Substitutions in a minibinder against an FBD domain-containing protein

The target was an FBD domain-containing protein from Clitoria ternatea.

Target sequence: MNVRHLIMKTALHEYEFLGIALLLNNCPKLKCLTIELSSEKVLLDYEPVLNFNRTRFWIENVQIYKCLISSLKVVEIKGFKGSENEILVLKYFITCGKKLKMMSIDILKDDGVGSSNGGNAESYRREKAEGLLKIRRASTRLEILIS

Starting binder sequence: NKKKVKSLLAKLHKKLRKAQPGKEIDKESVKELKKNAKEAKKLIKSIKKDIKKYKKYFSEEDKEDFEDLMEIYEERLSEIEEVIDEFEEEEEEN

The predicted pose of the binder on its target:
């Protein structure tokens, strides 16, 4: 696959991790990745994977991602909510993306409807994104933008 | 010099990110795409000028970084311009 810019619309649910990993592994020339995070509901007729360890998944599959992300230079995140799955994926890119030059993280904005803690949610998400700035970067030249 | 170019690159990144079209293209969204594409073009020209002006002050790693990012962002601008051109061709057919 000669894809240089990939746009993914995903909720980063555990069930999607293997599919995402396989997709990225099939894009060896990838330079720019855009992840549009959604809260889309997925109606599935099959049972969840039992004993799935999402943290161990990323650790055990490091070899697969290292080959792929060696060309990746720009990552864009839209709709960041600060979930554990989002943090795990971004931590992987930061710690393993040796060629990564730019990462932008757009915080999910509340619509304000019916939410008494809407401002707290955005502040929480921003705090989670800012925590990523503390992670040791595989690419010391990486610039992380939070907006 | 290096900080200035990095700042302009961050601004270009943000402009191109805002210019990404949604699923449905209409006259209002194309107007915004055109505005963002025009501003991105100006940024690209300014960044290229600064890179050329200051290149002897940059390390080889800096030059590679700037070239890689410019290539990516120029491809992104070209994608946006294709969307605009396709929409305007459809408008003329109607």
């Amino acid at each position: 696959m000669n894809v240089r810019h990939l746009i993914m619309k995903t909720a980063l649910h555990e069930y999607e991790f293997l599919g995402i990993a396989l997709l990225l592994n099939n894009c060896p020339k990838l330079k720019c990745l855009t992840i549009e995070l959604s809260s889309e509901k997925v109606l599935l007729d099959y049972e969840p994977v039992l004993n799935f360890n999402r943290t161990r998944f990323w650790i055990e599959n490091v070899q697969i991602y290292k080959c792929l992300i060696s060309s990746l230079k720009v990552v864009e995140i839209k709709g960041f909510k600060g979930s554990e799955n989002e943090i795990l994926v971004l931590k992987y890119f930061i710690t393993c993306g040796k060629k990564l030059k730019m990462m932008s993280i757009d915080i999910l904005k509340d619509d304000g409807v019916g939410s008494s803690n809407g401002g707290n949610a955005e502040s929480y998400r921003r705090e989670k994104a800012e925590g990523l700035l503390k992670i040791r970067r595989a690419s010391t030249r990486l610039e992380i933008l939070i907006s | 010099n290096k900080k200035k170019v990095k700042s302009l690159l961050a601004k270009l990144h943000k402009k191109l990110r805002k210019a990404q079209p949604g699923k449905e293209i209409d006259k209002e969204s194309v107007k915004e795409l055109k505005k963002n594409a025009k501003e991105a073009k100006k940024l690209i020209k300014s960044i290229k000028k600064d890179i050329k002006k200051y290149k002897k002050y940059f390390s080889e790693e800096d030059k590679e970084d700037f070239e890689d990012l410019m290539e990516i962002y120029e491809e992104r601008l070209s994608e946006i311009e294709e969307v605009i051109d396709e929409f305007e061709e459809e408008e003329e057919e109607n």

All structures and binding effects here are computed estimates that only experiments could confirm.

The first step put isoleucine in place of Glu61 and alanine in place of Glu71, both in the binder's third helix. In silico, the pair underperformed the starting design, which remained the template, the best design so far. Ile61 rested against target Arg141, which the glutamate had only grazed, but Ala71 could not keep the salt bridge to target Arg4. Binder Gln20 also lost its hydrogen bond to target Lys78. Giving up a charge pair may have outweighed the new packing.

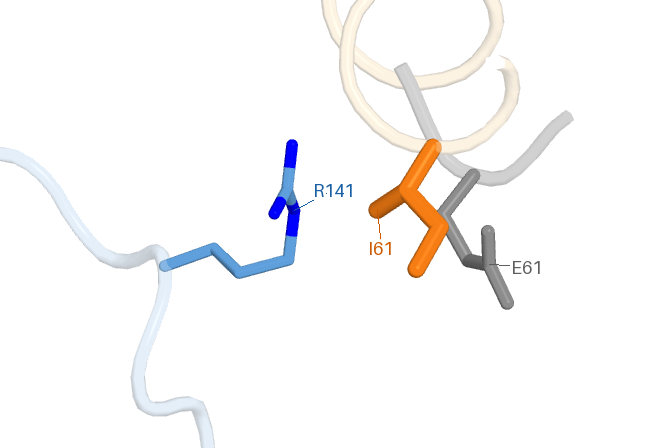
Isoleucine in place of binder Glu61 near target Arg141, with the old side chain gray, the new one orange and target residues blue. The close-ups each come from a single predicted structure, whose polar contacts are dashed; only those that persist from model to model count as bonds in the text.

Phenylalanine in place of Asp68 and aspartate in place of Glu79, again in the third helix, underperformed the template by a wide margin. Asp68 had formed a salt bridge with target Lys73, and Glu79 a hydrogen bond with target His5. The variant could not be placed reliably on the target, so its contacts are unknown. Phenylalanine has no charge to offer a lysine, and the shorter aspartate may not have reached the histidine.

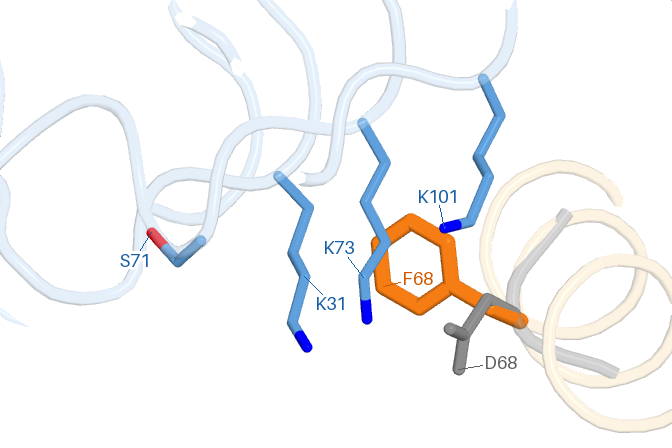
Phenylalanine in place of binder Asp68, laid onto the earlier design's pose, with target Lys31, Ser71, Lys73 and Lys101.

Glycine in place of Ala10, in the first helix, came with tyrosine in place of Gln20, in the loop after it. This design fell far below the template in silico. Alanine had sat against target Leu145, whereas glycine hardly met it or Met102. Tyr20 lay against target Ile7 and Glu36 but gave up the glutamine's hydrogen bonds to Glu36 and Lys78. Binder Arg76 and Glu79 also lost contact with target His5. Lost hydrogen bonds and a helix loosened by glycine could both have contributed.

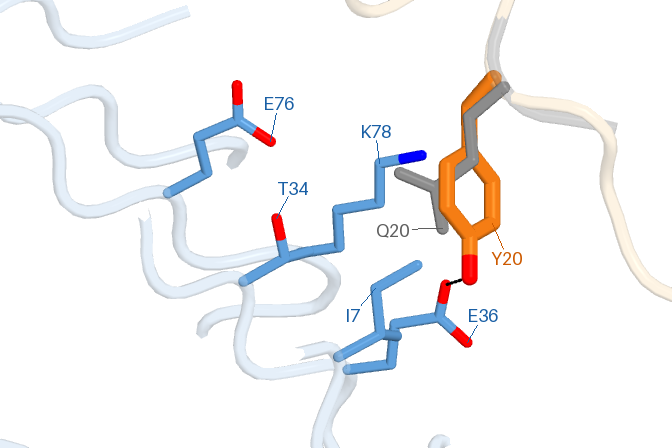
Tyrosine in place of binder Gln20, with target Ile7, Thr34, Glu36, Glu76 and Lys78.

Aspartate in place of the binder's Arg76, made alone, underperformed in silico. The arginine had reached from the third helix to lie against target His5 and form a salt bridge with the target's Glu76. Aspartate scarcely reached the histidine and carried the wrong charge for the glutamate. Binder Arg17 took up a salt bridge with that glutamate but lost its backbone hydrogen bond to target Lys78. The position seemed to need both length and positive charge.

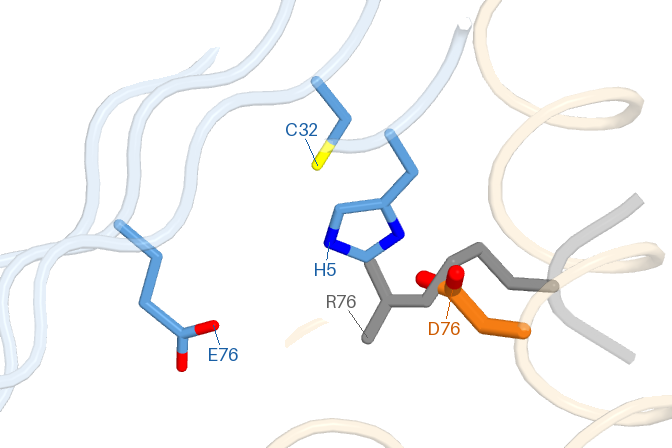
Aspartate in place of binder Arg76, with target His5, Cys32 and Glu76.

The next step combined glutamate in place of Gln20 with tyrosine in place of Asp62, and it underperformed the template. Glu20 exchanged the glutamine's hydrogen bonds for a salt bridge to target Lys78, but brought its charge close to the target's Glu76. In the third helix, Tyr62 leaned on target Arg141 where the aspartate had made a salt bridge. A neutral amide probably suited the mixed charges around position 20 better, though the lost charge pair could equally explain the result.

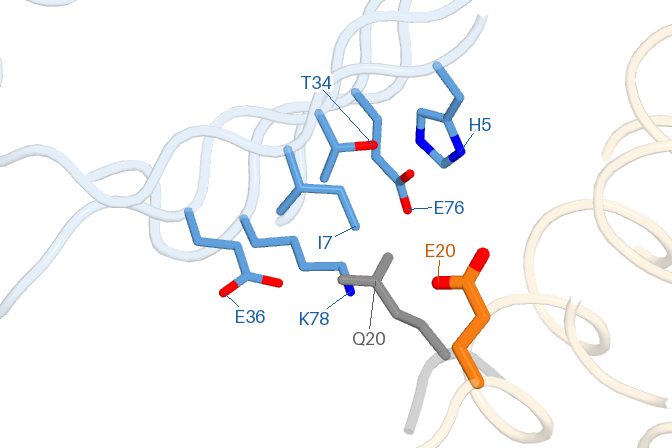
Glutamate in place of binder Gln20, with target residues including Glu36, Glu76 and Lys78.

With glutamine in place of Glu75 and threonine in place of Arg76, the binder underperformed badly in silico. These neighbours in the third helix had formed salt bridges with target Arg4 and Glu76, respectively. Both became neutral, and no dependable binding geometry emerged. Threonine is short and branched at its beta carbon, so it may have both missed the arginine's partners and weakened the helix.

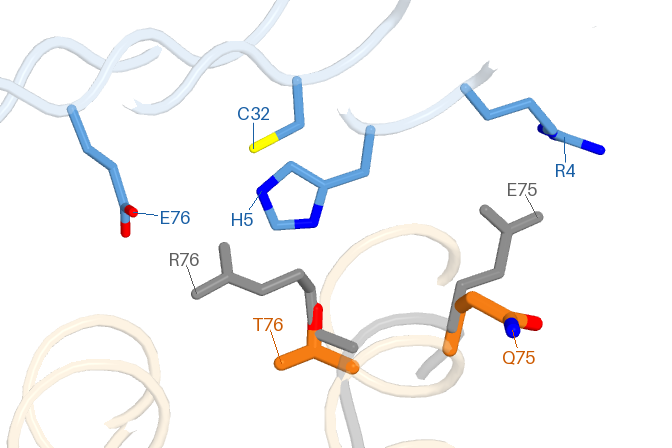
Glutamine in place of binder Glu75 and threonine in place of binder Arg76, with target Arg4, His5, Cys32 and Glu76.

Isoleucine in place of Lys2, in the first helix, and leucine in place of Tyr73, in the third, also underperformed severely, leaving the binder's position uncertain. Lys2 had sat near the like charge of target Arg141, and Tyr73 had only brushed target Val74 and Met102. Those contacts do not explain so large a loss. The tyrosine may have supported the binder's own fold.

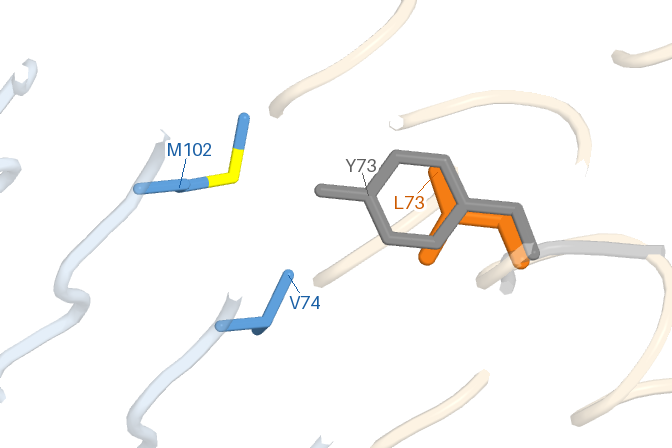
Leucine in place of binder Tyr73, with target Val74 and Met102.

Glutamate in place of Lys2, together with lysine in place of Glu61, roughly matched the template in silico and was not kept. Glu2 removed a like charge from beside target Arg141 but found no lasting partner. Lys61 lay against that arginine, and binder Lys6 now came near it too, while Asp68 gained a salt bridge to target Lys101. One repulsion may simply have been exchanged for others.

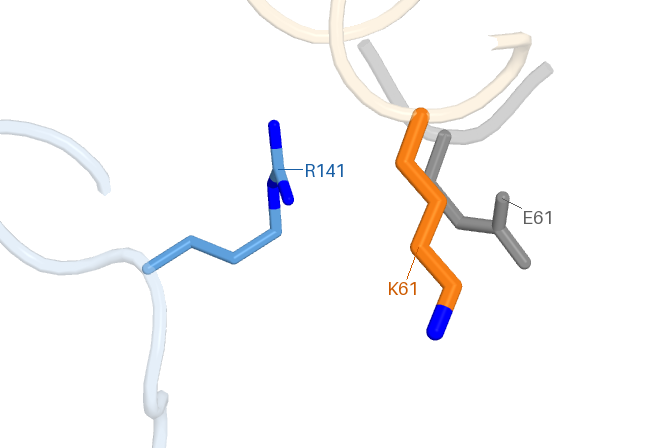
Lysine in place of binder Glu61, with target Arg141.

Aspartate in place of Lys23, in the loop after the first helix, outperformed the template in silico. The lysine had made no persistent contact with the target, whereas Asp23 formed a salt bridge with Lys9 on a target strand. Binder Lys6 also gained a salt bridge to target Glu143, and Glu79 settled against target His5, although Gln20 lost its hydrogen bond to Lys78. The gain belonged to this lone substitution and most likely came from offering the target's lysine an opposite charge. This design became the template.

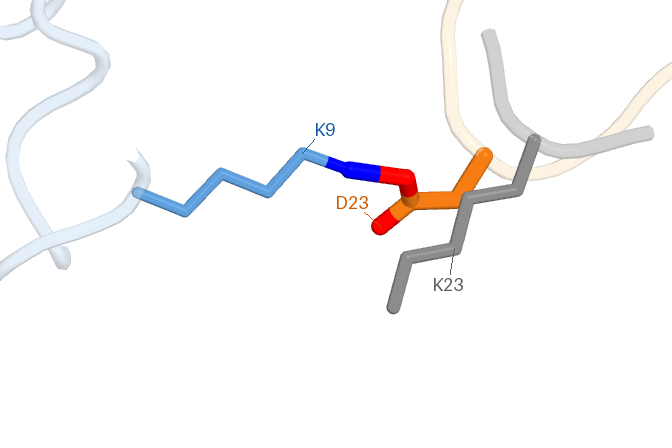
Aspartate in place of binder Lys23, with target Lys9.

Phenylalanine in place of Leu69 and valine in place of Arg76 greatly underperformed the new template. Leu69, in the third helix, had nestled against target Lys101, and the variant's arrangement on the target was too uncertain to read. The aromatic ring may have fitted poorly there. Valine, like aspartate and threonine before it, also lacked the reach and charge that binder Arg76 had brought to target His5 and Glu76.

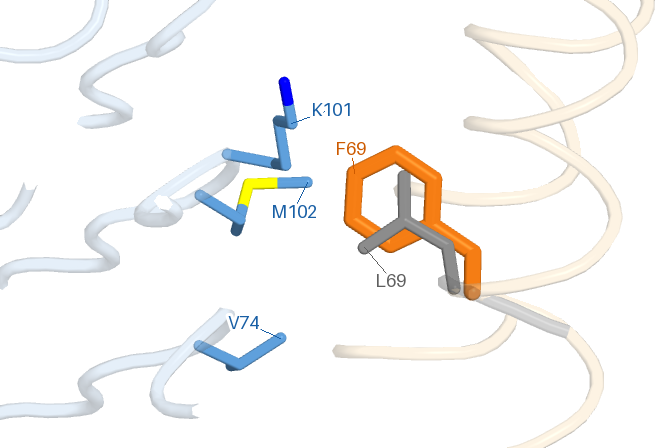
Phenylalanine in place of binder Leu69, with target Val74, Lys101 and Met102.

Isoleucine in place of Ala10, paired with glutamine in place of Tyr57, outperformed the template in silico, and both were carried forward. In this template Ala10 had only skimmed target Met102 and Leu145, and the larger isoleucine fitted against both. Position 57, in the second helix, had no sustained target contact before or after. Better filling of a hydrophobic patch is the likelier explanation and agrees with the poor showing of the glycine variant, but neither substitution was tried alone.

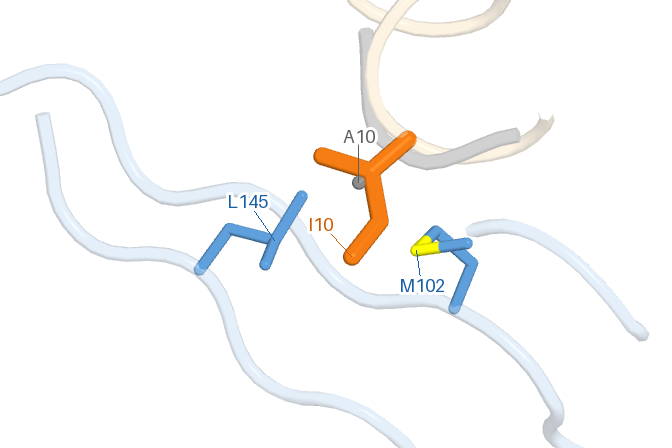
Isoleucine in place of binder Ala10, with target Met102 and Leu145.

Tyrosine in place of Arg17 and glutamate in place of Asp62 then underperformed in silico. From the first helix, Arg17 had made a hydrogen bond to target Ser104 and a salt bridge to Asp106. Tyrosine lost both, although it lay against target Cys32 and Glu76 and made a backbone hydrogen bond with Lys78. Glu62 kept the aspartate's charge yet made only marginal contact with target Arg141. The loss of these salt bridges probably mattered more than the ring's added packing.

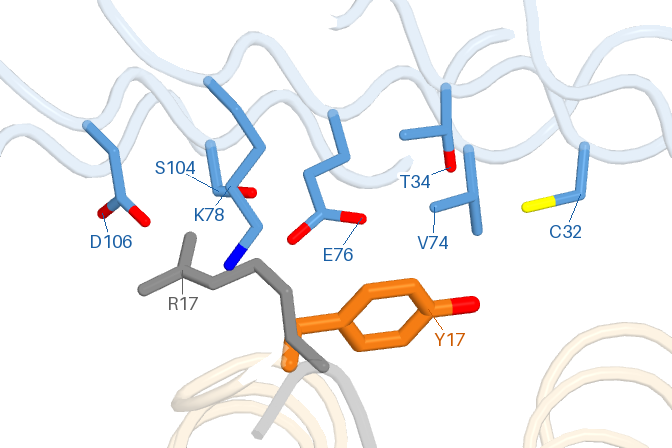
Tyrosine in place of binder Arg17, with target residues including Cys32, Glu76, Lys78, Ser104 and Asp106.

A large drop below the template followed glycine in place of Leu69 and aspartate in place of Glu75, and the model gave no trustworthy placement. Leu69 had by now been touching target Met102 as well as Lys101, and Glu75 had paired with target Arg4. Glycine removed the leucine's packing surface, while aspartate kept the charge on a shorter arm. Both are poorer helix formers than the residues they replaced, which may have compounded the damage.

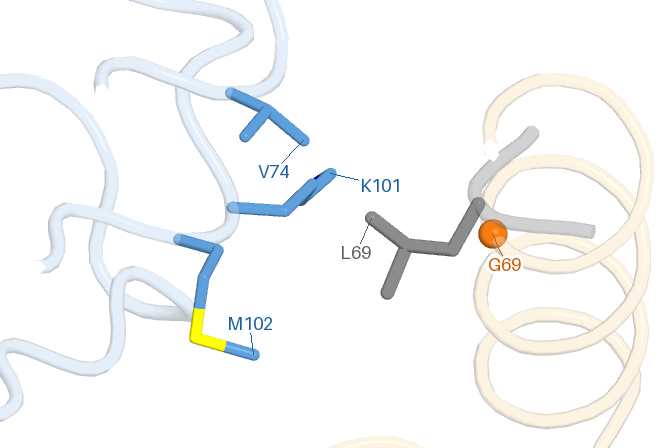
Glycine in place of binder Leu69, with target Val74, Lys101 and Met102.

Leucine in place of Ile72 and tyrosine in place of Glu75 underperformed the template heavily. Ile72, in the third helix, had been seated among target Lys31, Cys32, Lys73 and Val74, and leucine kept all but Lys73. Tyr75 lay against target Arg4 without the salt bridge. Binder Asp68 lost its packing against target Lys73, and Glu71 its salt bridge to target Lys31. The altered shapes may have shifted the helix, though either substitution could have been responsible.

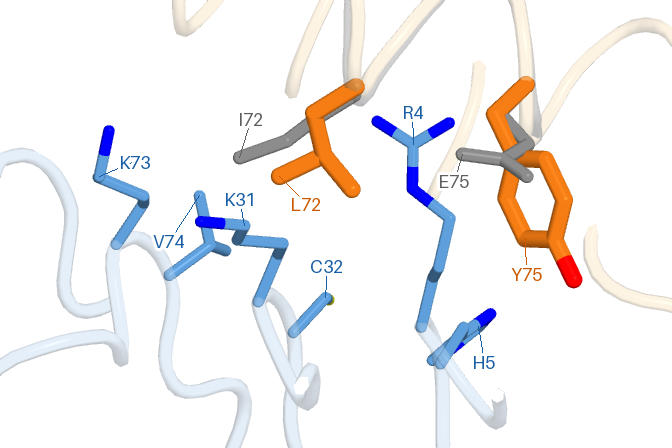
Leucine in place of binder Ile72 and tyrosine in place of binder Glu75, with target Arg4, His5, Lys31, Cys32, Lys73 and Val74.

Lysine in place of Glu61 and methionine in place of Glu75 outperformed the template in silico and were kept. Each gave up a salt bridge, Glu61 to target Arg141 and Glu75 to target Arg4. Lys61 made little contact, but Met75 lay along both Arg4 and His5. Binder Arg17 regained hydrogen bonds to target Lys78 and Ser147, while Ile10 slipped away from Met102. Methionine is flexible and favors helices, so it may have fitted where glutamine, aspartate and tyrosine had not. Lys61 had appeared earlier in a design that made no difference, which hints at methionine as the cause without isolating it.

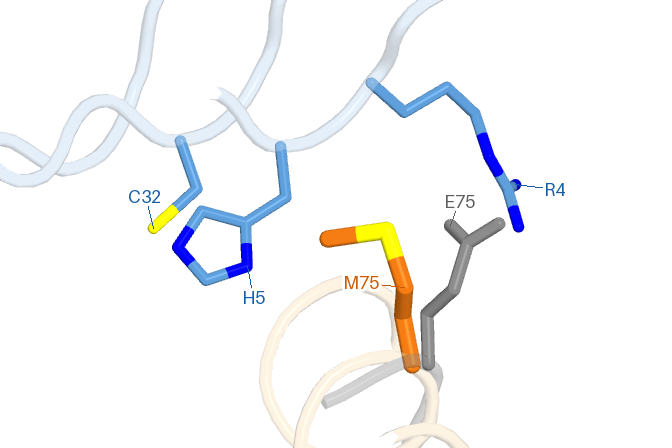
Methionine in place of binder Glu75, with target Arg4, His5 and Cys32.

That design was the best overall, carrying Ile10, Asp23, Gln57, Lys61 and Met75. It far outperformed the starting design in silico, and its interface was predicted with confidence.

Final binder sequence: NKKKVKSLLIKLHKKLRKAQPGDEIDKESVKELKKNAKEAKKLIKSIKKDIKKYKKQFSEKDKEDFEDLMEIYEMRLSEIEEVIDEFEEEEEEN

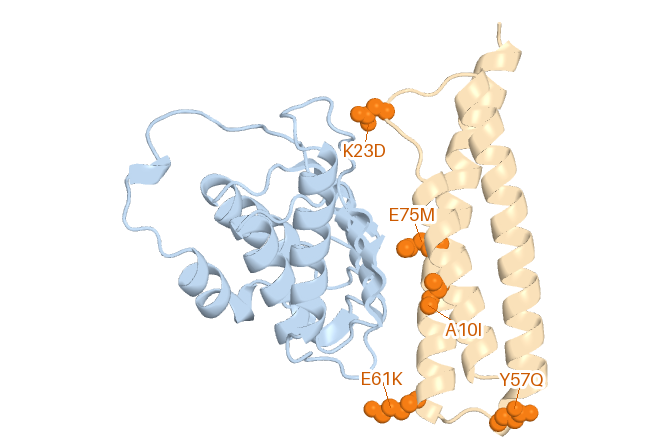
The final complex, with the target pale blue, the binder pale orange and side chains that differ from the start as orange spheres.

The predictions favored a binder that laid its first and third helices across the target's strands and answered the surrounding charges. In the first helix, that meant a hydrophobic side chain at position 10 against target Leu145, Arg17 reaching target Ser104 and Asp106, and Lys6 near target Glu143. His13 also bonded to target Ser104, though it was never varied. In the loop, the predictions favored neutral Gln20 near target Glu36 and an acid at position 23 for target Lys9.

In the third helix, the favored designs kept the acids Asp62, Asp65, Asp68 and Glu71 facing target Arg141, Lys101, Lys73, Lys31 and Arg4. Aliphatic Leu69 and Ile72 supplied packing, Met75 and Glu79 met target His5, and the long, basic Arg76 paired with the target's Glu76. The predictions disfavored short side chains at binder position 76 and designs that put glycine into the contacting helices or aromatic rings in place of polar contacts. Most of those substitutions came in pairs, so the firmest single-position evidence was for an acid at 23 and for arginine over aspartate at 76.